# Residue replacements in a nanobody designed against dynein light chain

The target was dynein light chain from Cyclophyllidea.

Target sequence: MGDERIINIQTDMTDDRRQDMEQIVADAARTSGLSNIRAIASTVKSECDSRYGGNWHCHVGDFFGSSFPYEANTYFYAEMSNICVLVYKYL

Starting nanobody binder, numbered sequentially along the chain: QVQLAETGGGLVQPGGARTLSCAASESITSFNAMGWYRQAPGKPRELVAEISSDGSTTYGDSLKGRFTISRDNAANTVNLQMNNLAPEDTALYYCNARVPGEPGQIIYWGQGTQVTVSS

Folding the sequences together gives this model.
Amino acid sequence: MGDERIINIQTDMTDDRRQDMEQIVADAARTSGLSNIRAIASTVKSECDSRYGGNWHCHVGDFFGSSFPYEANTYFYAEMSNICVLVYKYL
Amino acid sequence: QVQLAETGGGLVQPGGARTLSCAASESITSFNAMGWYRQAPGKPRELVAEISSDGSTTYGDSLKGRFTISRDNAANTVNLQMNNLAPEDTALYYCNARVPGEPGQIIYWGQGTQVTVSS
């Protein structure tokens, strides 16, 4: 499949980090396949931990509500095809 | 965007006392909590103390009742009174704040203030 389009981005990240995050998410989905949501989540978390340090979290699914504490400048939510990807750093 | 500024660090003799202060750039009355963490070289950051909006407090296990956190809403500050300081208390002390925000709460950190306890 070609590149997966990411839409409906909600984030408090700086432009540079947001662009990195879009690429990280797109690459994880391409490598894992859109149906393998656990692998997408694991890959995104691992890449964030490696690049930025600390304890990052990633949730992938098709419909959910969420409320959570997160460090400023680390919240990223986006949609890709029929899945939602949520990323943030906490402790 | 909340900014936090720590003051009160420096060199202290063993057995001494020191008060750290953290000033917020906004009114702290609406914050969920404010607190202090510390990080010694080569160690993970650890909780020192936290005070919630209702005044309840939580302390790190290793402090043995030597530290007290308090909040001054009029001054927009949170203070950490540290007593009977020992070399193991040497660390960079960070203030944080838990502020209501979408989707939930946003955690802000100060830049830290160094406390060094010399023998």

All structures and changes in binding described here came from computation, not from experiment.

(1) The replacement Q105→E, in the binder's CDR3 loop, was expected to help binding. The glutamine had packed against target P69 and formed backbone hydrogen bonds with target F68 and Y70. Glutamate kept the P69 and Y70 contacts, and binder W109 came to rest on target E71, although binder residues 103 and 105 lost their backbone bonds to F68. The two side chains are similar in shape, so the negative charge may have mattered, but no salt bridge appeared. This became the best design so far.

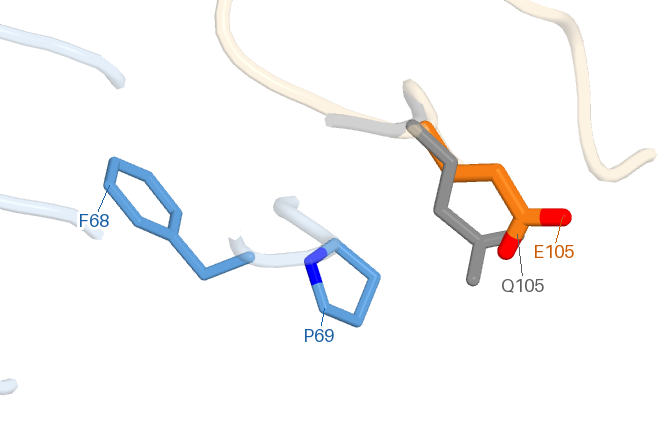
Q105→E beside target F68 and P69, with the old side chain in gray, the new one in orange and target residues in blue. These views use one predicted model apiece and draw its polar contacts as dashes; the discussion ignores those that don't recur across predictions.

(2) E105→W made the nanobody far less likely to bind, by the model. Tryptophan still lay against target P69, and the backbone bonds to target F68 returned, while binder W109 left target E71. Backbone bonds do not require any particular side chain, and regaining them apparently did not offset exchanging a charged group for a large ring.

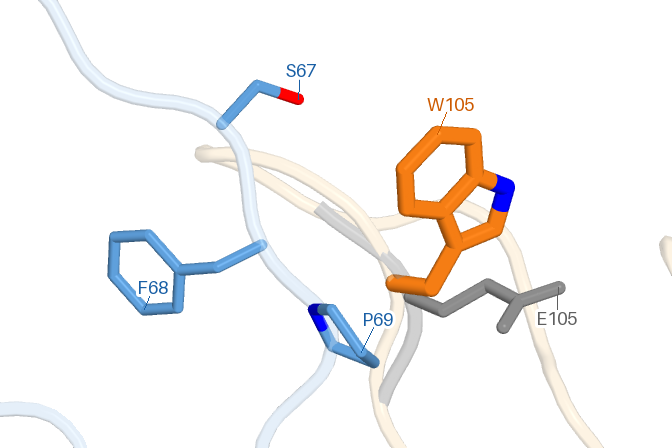
E105→W with target S67, F68 and P69.

(3) Together, E105→Q and I106→T were expected to hurt. Glutamine made the same contacts as glutamate. Threonine, like isoleucine before it, packed against target Y70 and A72, and it added a hydrogen bond to Y70. Undoing the first replacement could have accounted for the decline, so the effect of threonine remained unclear.

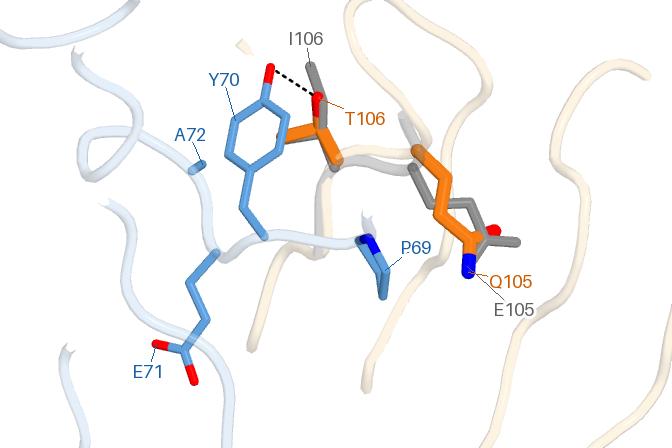
E105→Q and I106→T near target P69, Y70, E71 and A72.

(4) With P103→I and E105→I, predicted binding was less likely. I103 took over the proline's place against the aromatic target residues F68, Y70 and Y75, but lost its backbone hydrogen bond to target S67. I105 stayed on target P69 and gained a backbone bond to F68. Binder E102 lost its backbone bond to Y70, and binder W109 its contact with target E71. Removing either the proline's rigidity or the glutamate's charge could have been responsible.

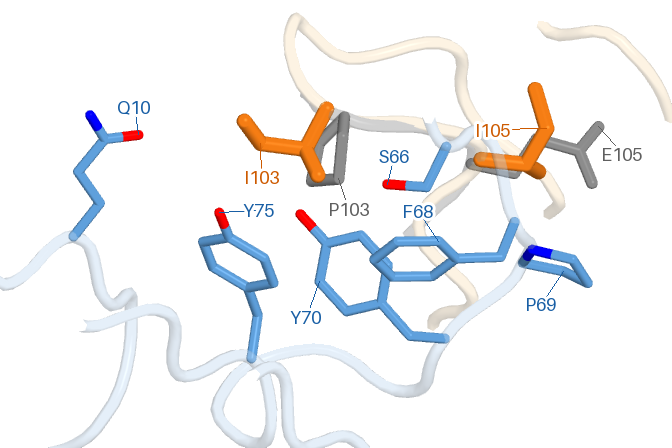
P103→I and E105→I among target Q10, S66, F68, P69, Y70 and Y75.

(5) For E105→Y, the model predicted a large drop in the likelihood of binding. Like tryptophan, tyrosine packed on target P69 and regained the backbone bond to target F68, while binder W109 lost touch with target E71. Aromatic rings often stack well on proline, but these results suggested that this site suited them poorly.

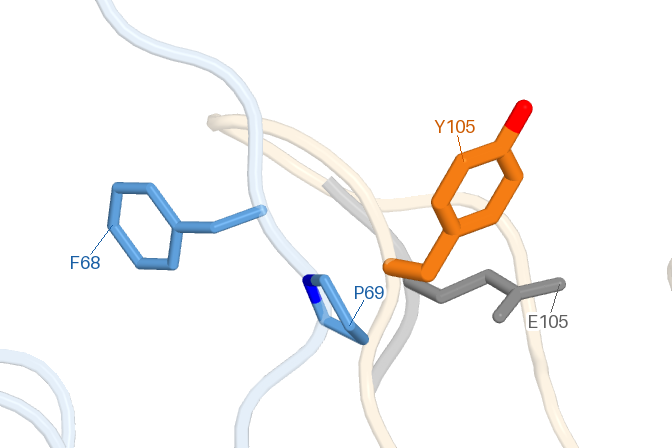
E105→Y with target F68 and P69.

(6) Combining G104→W with E105→Y was expected to hurt greatly. The glycine had only grazed target S67, F68 and Y70, and neither new residue could be placed reliably. Tyrosine alone had already been very unfavorable, so the tryptophan's share could not be determined. The first design remained the best so far.

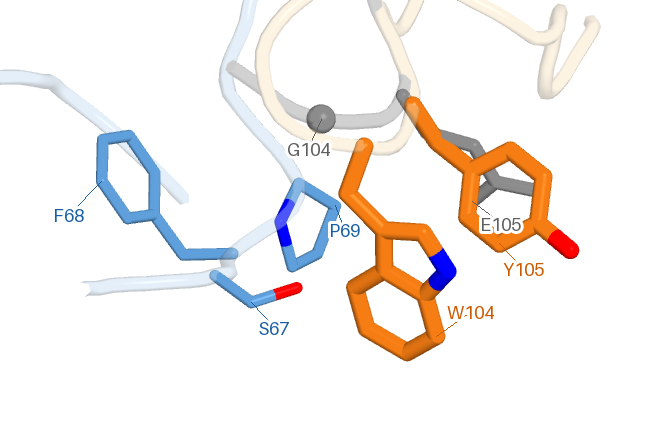
G104→W and E105→Y near target S67, F68 and P69.

(7) The pair G101→S and I106→A made binding more likely, by the model. Glycine had made no lasting contact, whereas serine formed a hydrogen bond to target Y70. Alanine still packed against target Y70 and A72 despite its smaller size. Binder P103 and E105 regained backbone bonds to target F68, and binder Q1, in the framework, bonded to target N73. In exchange, the contacts of binder E102, P103 and W109 with target Y70, S67 and E71, respectively, were lost. Small side chains may have let the loop settle against the target strand, but neither replacement was tested alone. Both were carried forward with E105 as the best design so far.

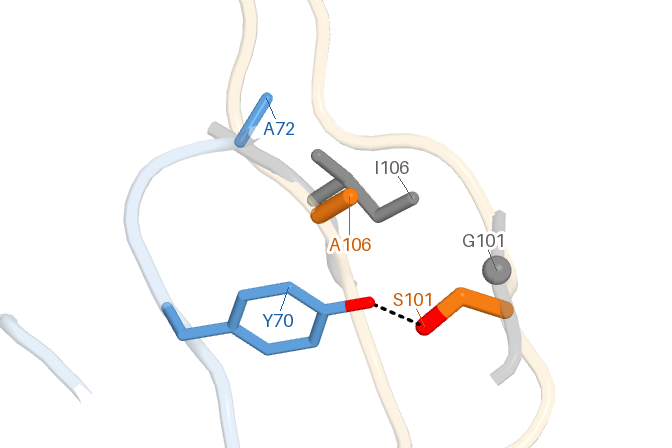
G101→S and I106→A beside target Y70 and A72.

(8) S101→D with A106→G left the design much less likely to bind in the prediction. Aspartate kept the hydrogen bond to target Y70 and also packed against it. Glycine, lacking alanine's methyl group, lost target A72 and scarcely reached Y70. Binder I107 gained contact with target P69, and binder Q1 lost its bond to target N73. The missing methyl, greater backbone flexibility and the added charge were all possible causes.

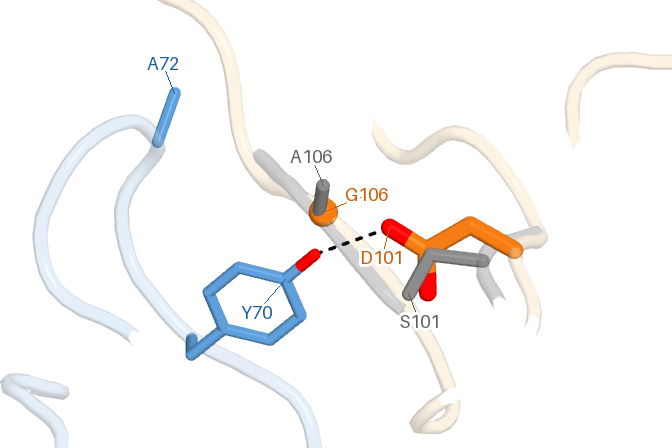
S101→D and A106→G beside target Y70 and A72.

(9) A106→W was expected to be very harmful to binding. Alanine had fitted against target Y70 and A72, but the model found no dependable placement for tryptophan. The space was probably too limited for so large a ring.

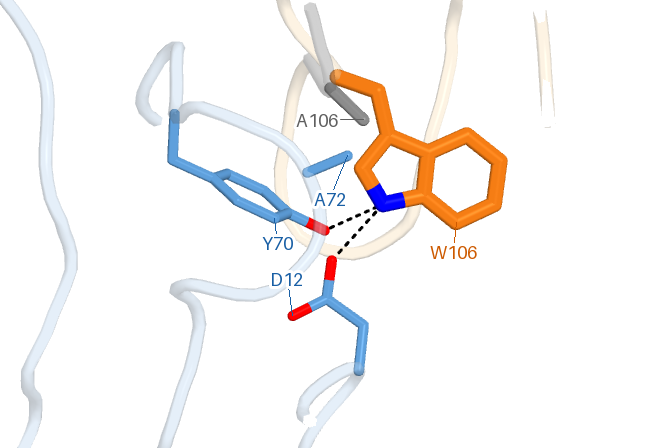
A106→W with target D12, Y70 and A72.

(10) E105→I lowered the predicted likelihood of binding. Isoleucine retained the backbone bonds to target F68 and Y70 and the packing on target P69, although binder A106 lost contact with target A72. With the contacts at 105 unchanged, the result again suggested that glutamate offered something the neutral side chains lacked.

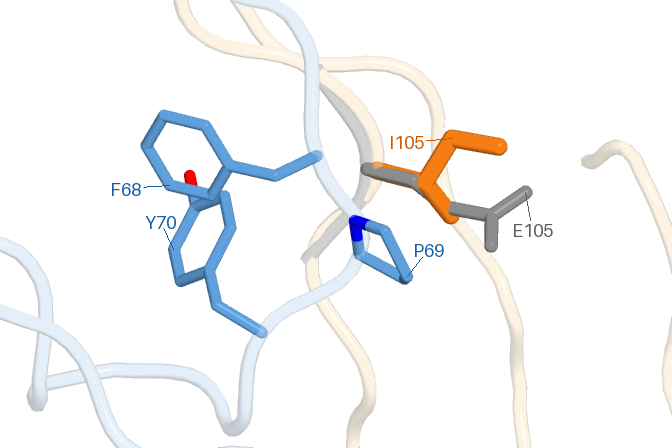
E105→I with target F68, P69 and Y70.

(11) After E102→T, the nanobody was about as likely to bind as before, by the model. Glutamate had only brushed target Q10, and threonine made no persistent contact. This side chain appeared to contribute little, and the replacement was not kept.

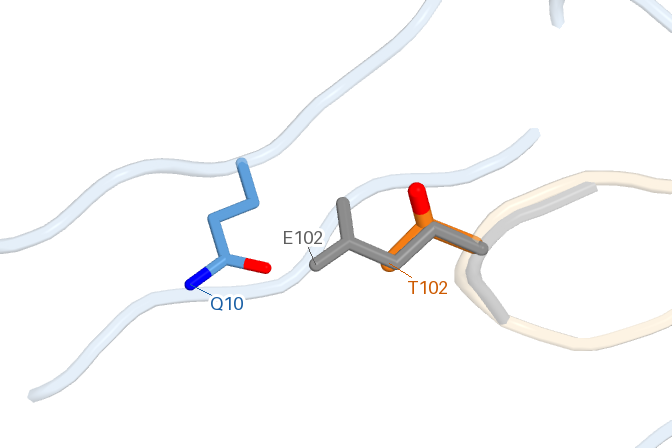
E102→T near target Q10.

(12) Y108→F was expected neither to help nor to hurt appreciably. Both rings packed against target A72, which suggested that the tyrosine hydroxyl was dispensable. The best design so far retained tyrosine.

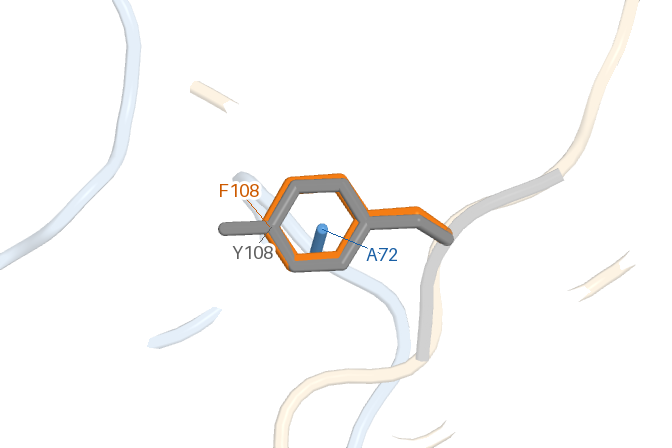
Y108→F beside target A72.

(13) With S101→W, modelled binding became far less likely. Serine had been hydrogen-bonded to target Y70, whereas the tryptophan variant gave no reliable bound arrangement. A bulky ring probably could not be accommodated where the small hydroxyl group had been.

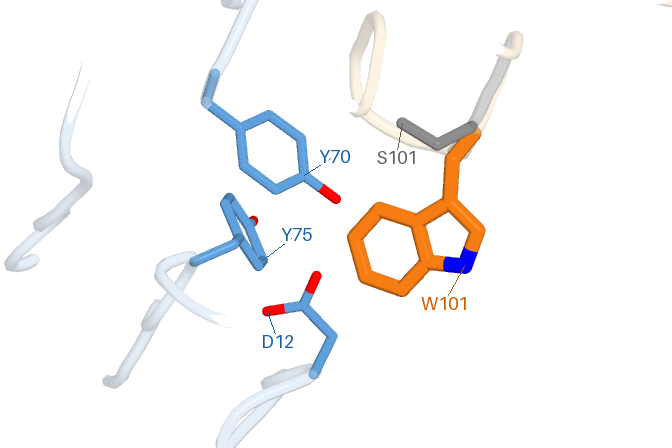
S101→W with target D12, Y70 and Y75.

(14) R98→N, earlier in CDR3, left predicted binding essentially unchanged. Arginine had made only marginal contact with target P69 and Y90, and asparagine made none consistently. Neither the length nor the positive charge seemed important, and the replacement was not adopted.

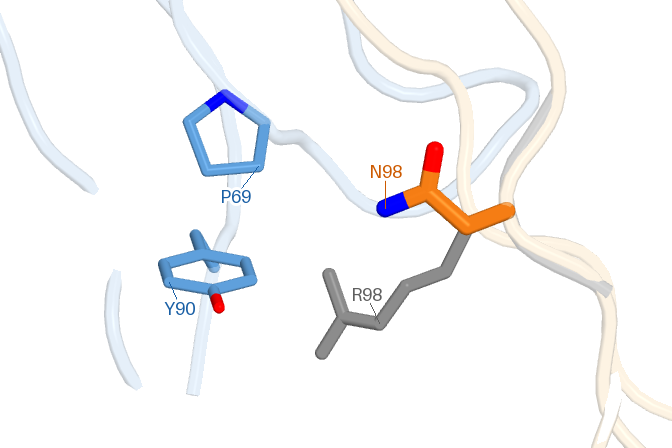
R98→N near target P69 and Y90.

(15) The combination of E105→W and I107→M was expected to hurt. Tryptophan kept the glutamate's contacts. Methionine reproduced those of isoleucine, with backbone bonds to target Y70 and A72 and packing on target Y70 and Y90, so contacts did not explain the decline. It was milder than for tryptophan alone in design 2, but the parent designs differed, and methionine could not be credited.

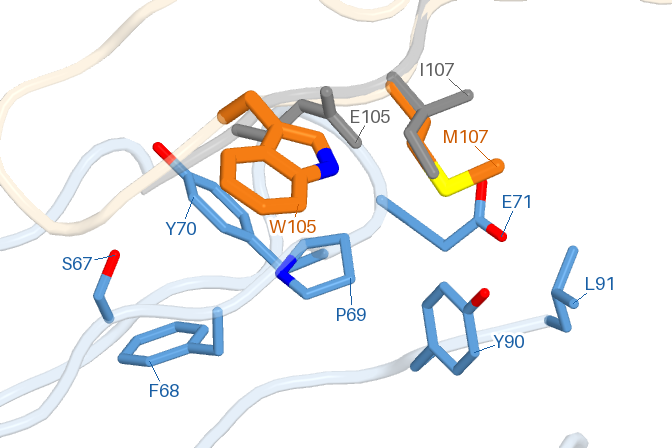
E105→W and I107→M along target S67, F68, P69, Y70, E71, Y90 and L91.

(16) A106→L made the design much less likely to bind, according to the model. Leucine still packed on target Y70 and A72, but the surrounding contacts shifted. Binder Q1 and P103 lost their bonds to target N73 and F68, while binder E102, I107 and W109 gained contacts with target Y70, P69 and L91, respectively. The larger side chain may have pushed the loop into a less favorable position.

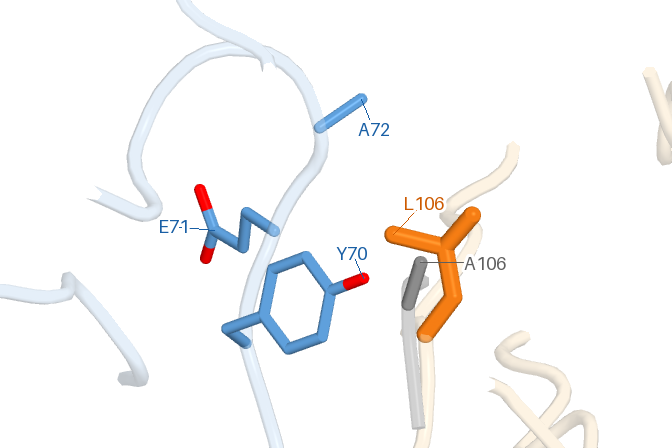
A106→L with target Y70, E71 and A72.

(17) A large loss of binding was predicted for P103→L. Leucine kept the backbone bond to target F68 and packed on target F68 and Y75, but no longer on target Y70. Binder A106 also lost target A72. Proline's compact ring probably fitted this aromatic cluster better and helped hold the loop in shape.

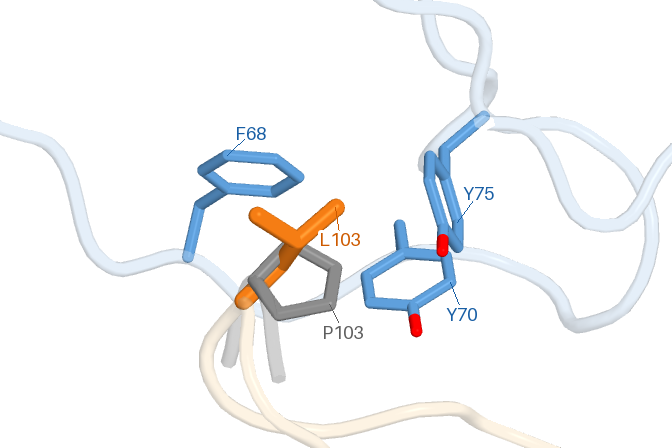
P103→L among target F68, Y70 and Y75.

(18) G104→E together with I107→L was expected to hurt severely. Where glycine had made only slight contact, glutamate bonded to target S67 and the backbone of target F68, and packed on F68. Leucine kept the isoleucine's contacts and added target E71. Binder E102 gained a backbone bond to target Y70, but binder P103 and E105 lost theirs to F68. Glycine may have permitted a turn that other residues strain, although the two replacements were not separated.

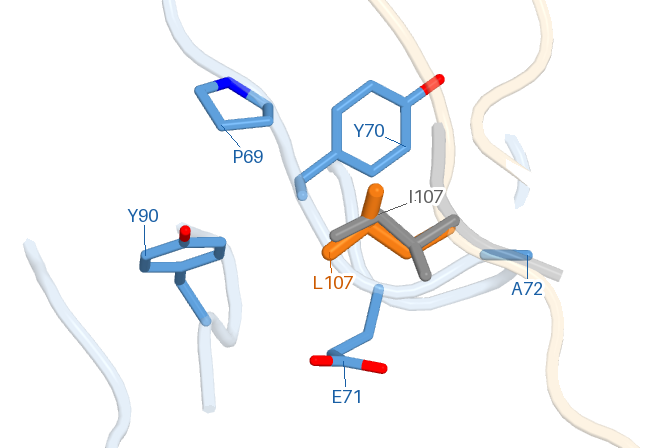
I107→L with target P69, Y70, E71, A72 and Y90.

(19) A106→T made binding less likely in the model. Threonine preserved the packing on target Y70 and A72 and added a hydrogen bond to Y70. However, binder S101 lost its own bond to Y70, and binder Q1 its bond to target N73. The new hydroxyl may have displaced an existing interaction instead of adding to it.

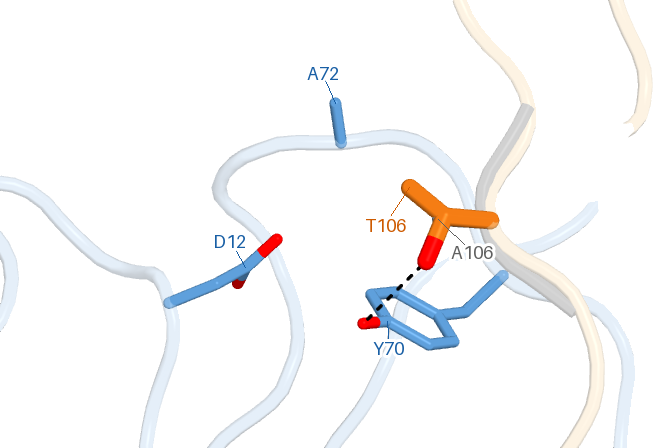
A106→T with target D12, Y70 and A72.

Design 7 was the best overall, carrying G101→S, Q105→E and I106→A. By the model, it was far more likely to bind than the starting nanobody, although confidence in its interface was only moderate.

Final sequence: QVQLAETGGGLVQPGGARTLSCAASESITSFNAMGWYRQAPGKPRELVAEISSDGSTTYGDSLKGRFTISRDNAANTVNLQMNNLAPEDTALYYCNARVPSEPGEAIYWGQGTQVTVSS

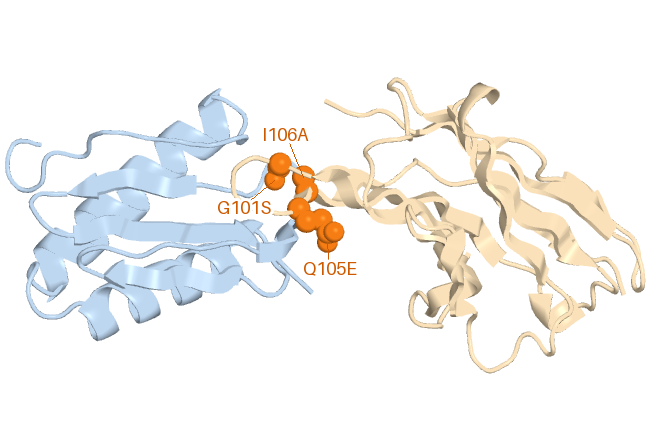
The final complex, with the target in pale blue, the binder in pale orange and side chains that differ from the start as orange spheres.

Overall, the predictions favored a CDR3 whose backbone paired with the target from F68 to A72, through binder residues 103, 105 and 107. They favored proline at binder 103 against target F68, Y70 and Y75, glutamate at 105 over target P69, and a small serine at 101 bonded to Y70. Alanine suited 106, against Y70 and A72, while 107 held a hydrophobic isoleucine against target Y70 and Y90. Either aromatic tested served at 108, and binder positions 98 and 102 tolerated change. In the final model, framework residues Q1 and W109 added hydrogen bonds to target N73 and E71.

The predictions disfavored tryptophan at 101, leucine at 103, neutral and especially aromatic residues at 105, and side chains larger than alanine at 106. Designs that replaced G104 or put glycine at 106 also fared poorly, though always alongside another replacement. Additional contacts were not in themselves a sign of better predicted binding.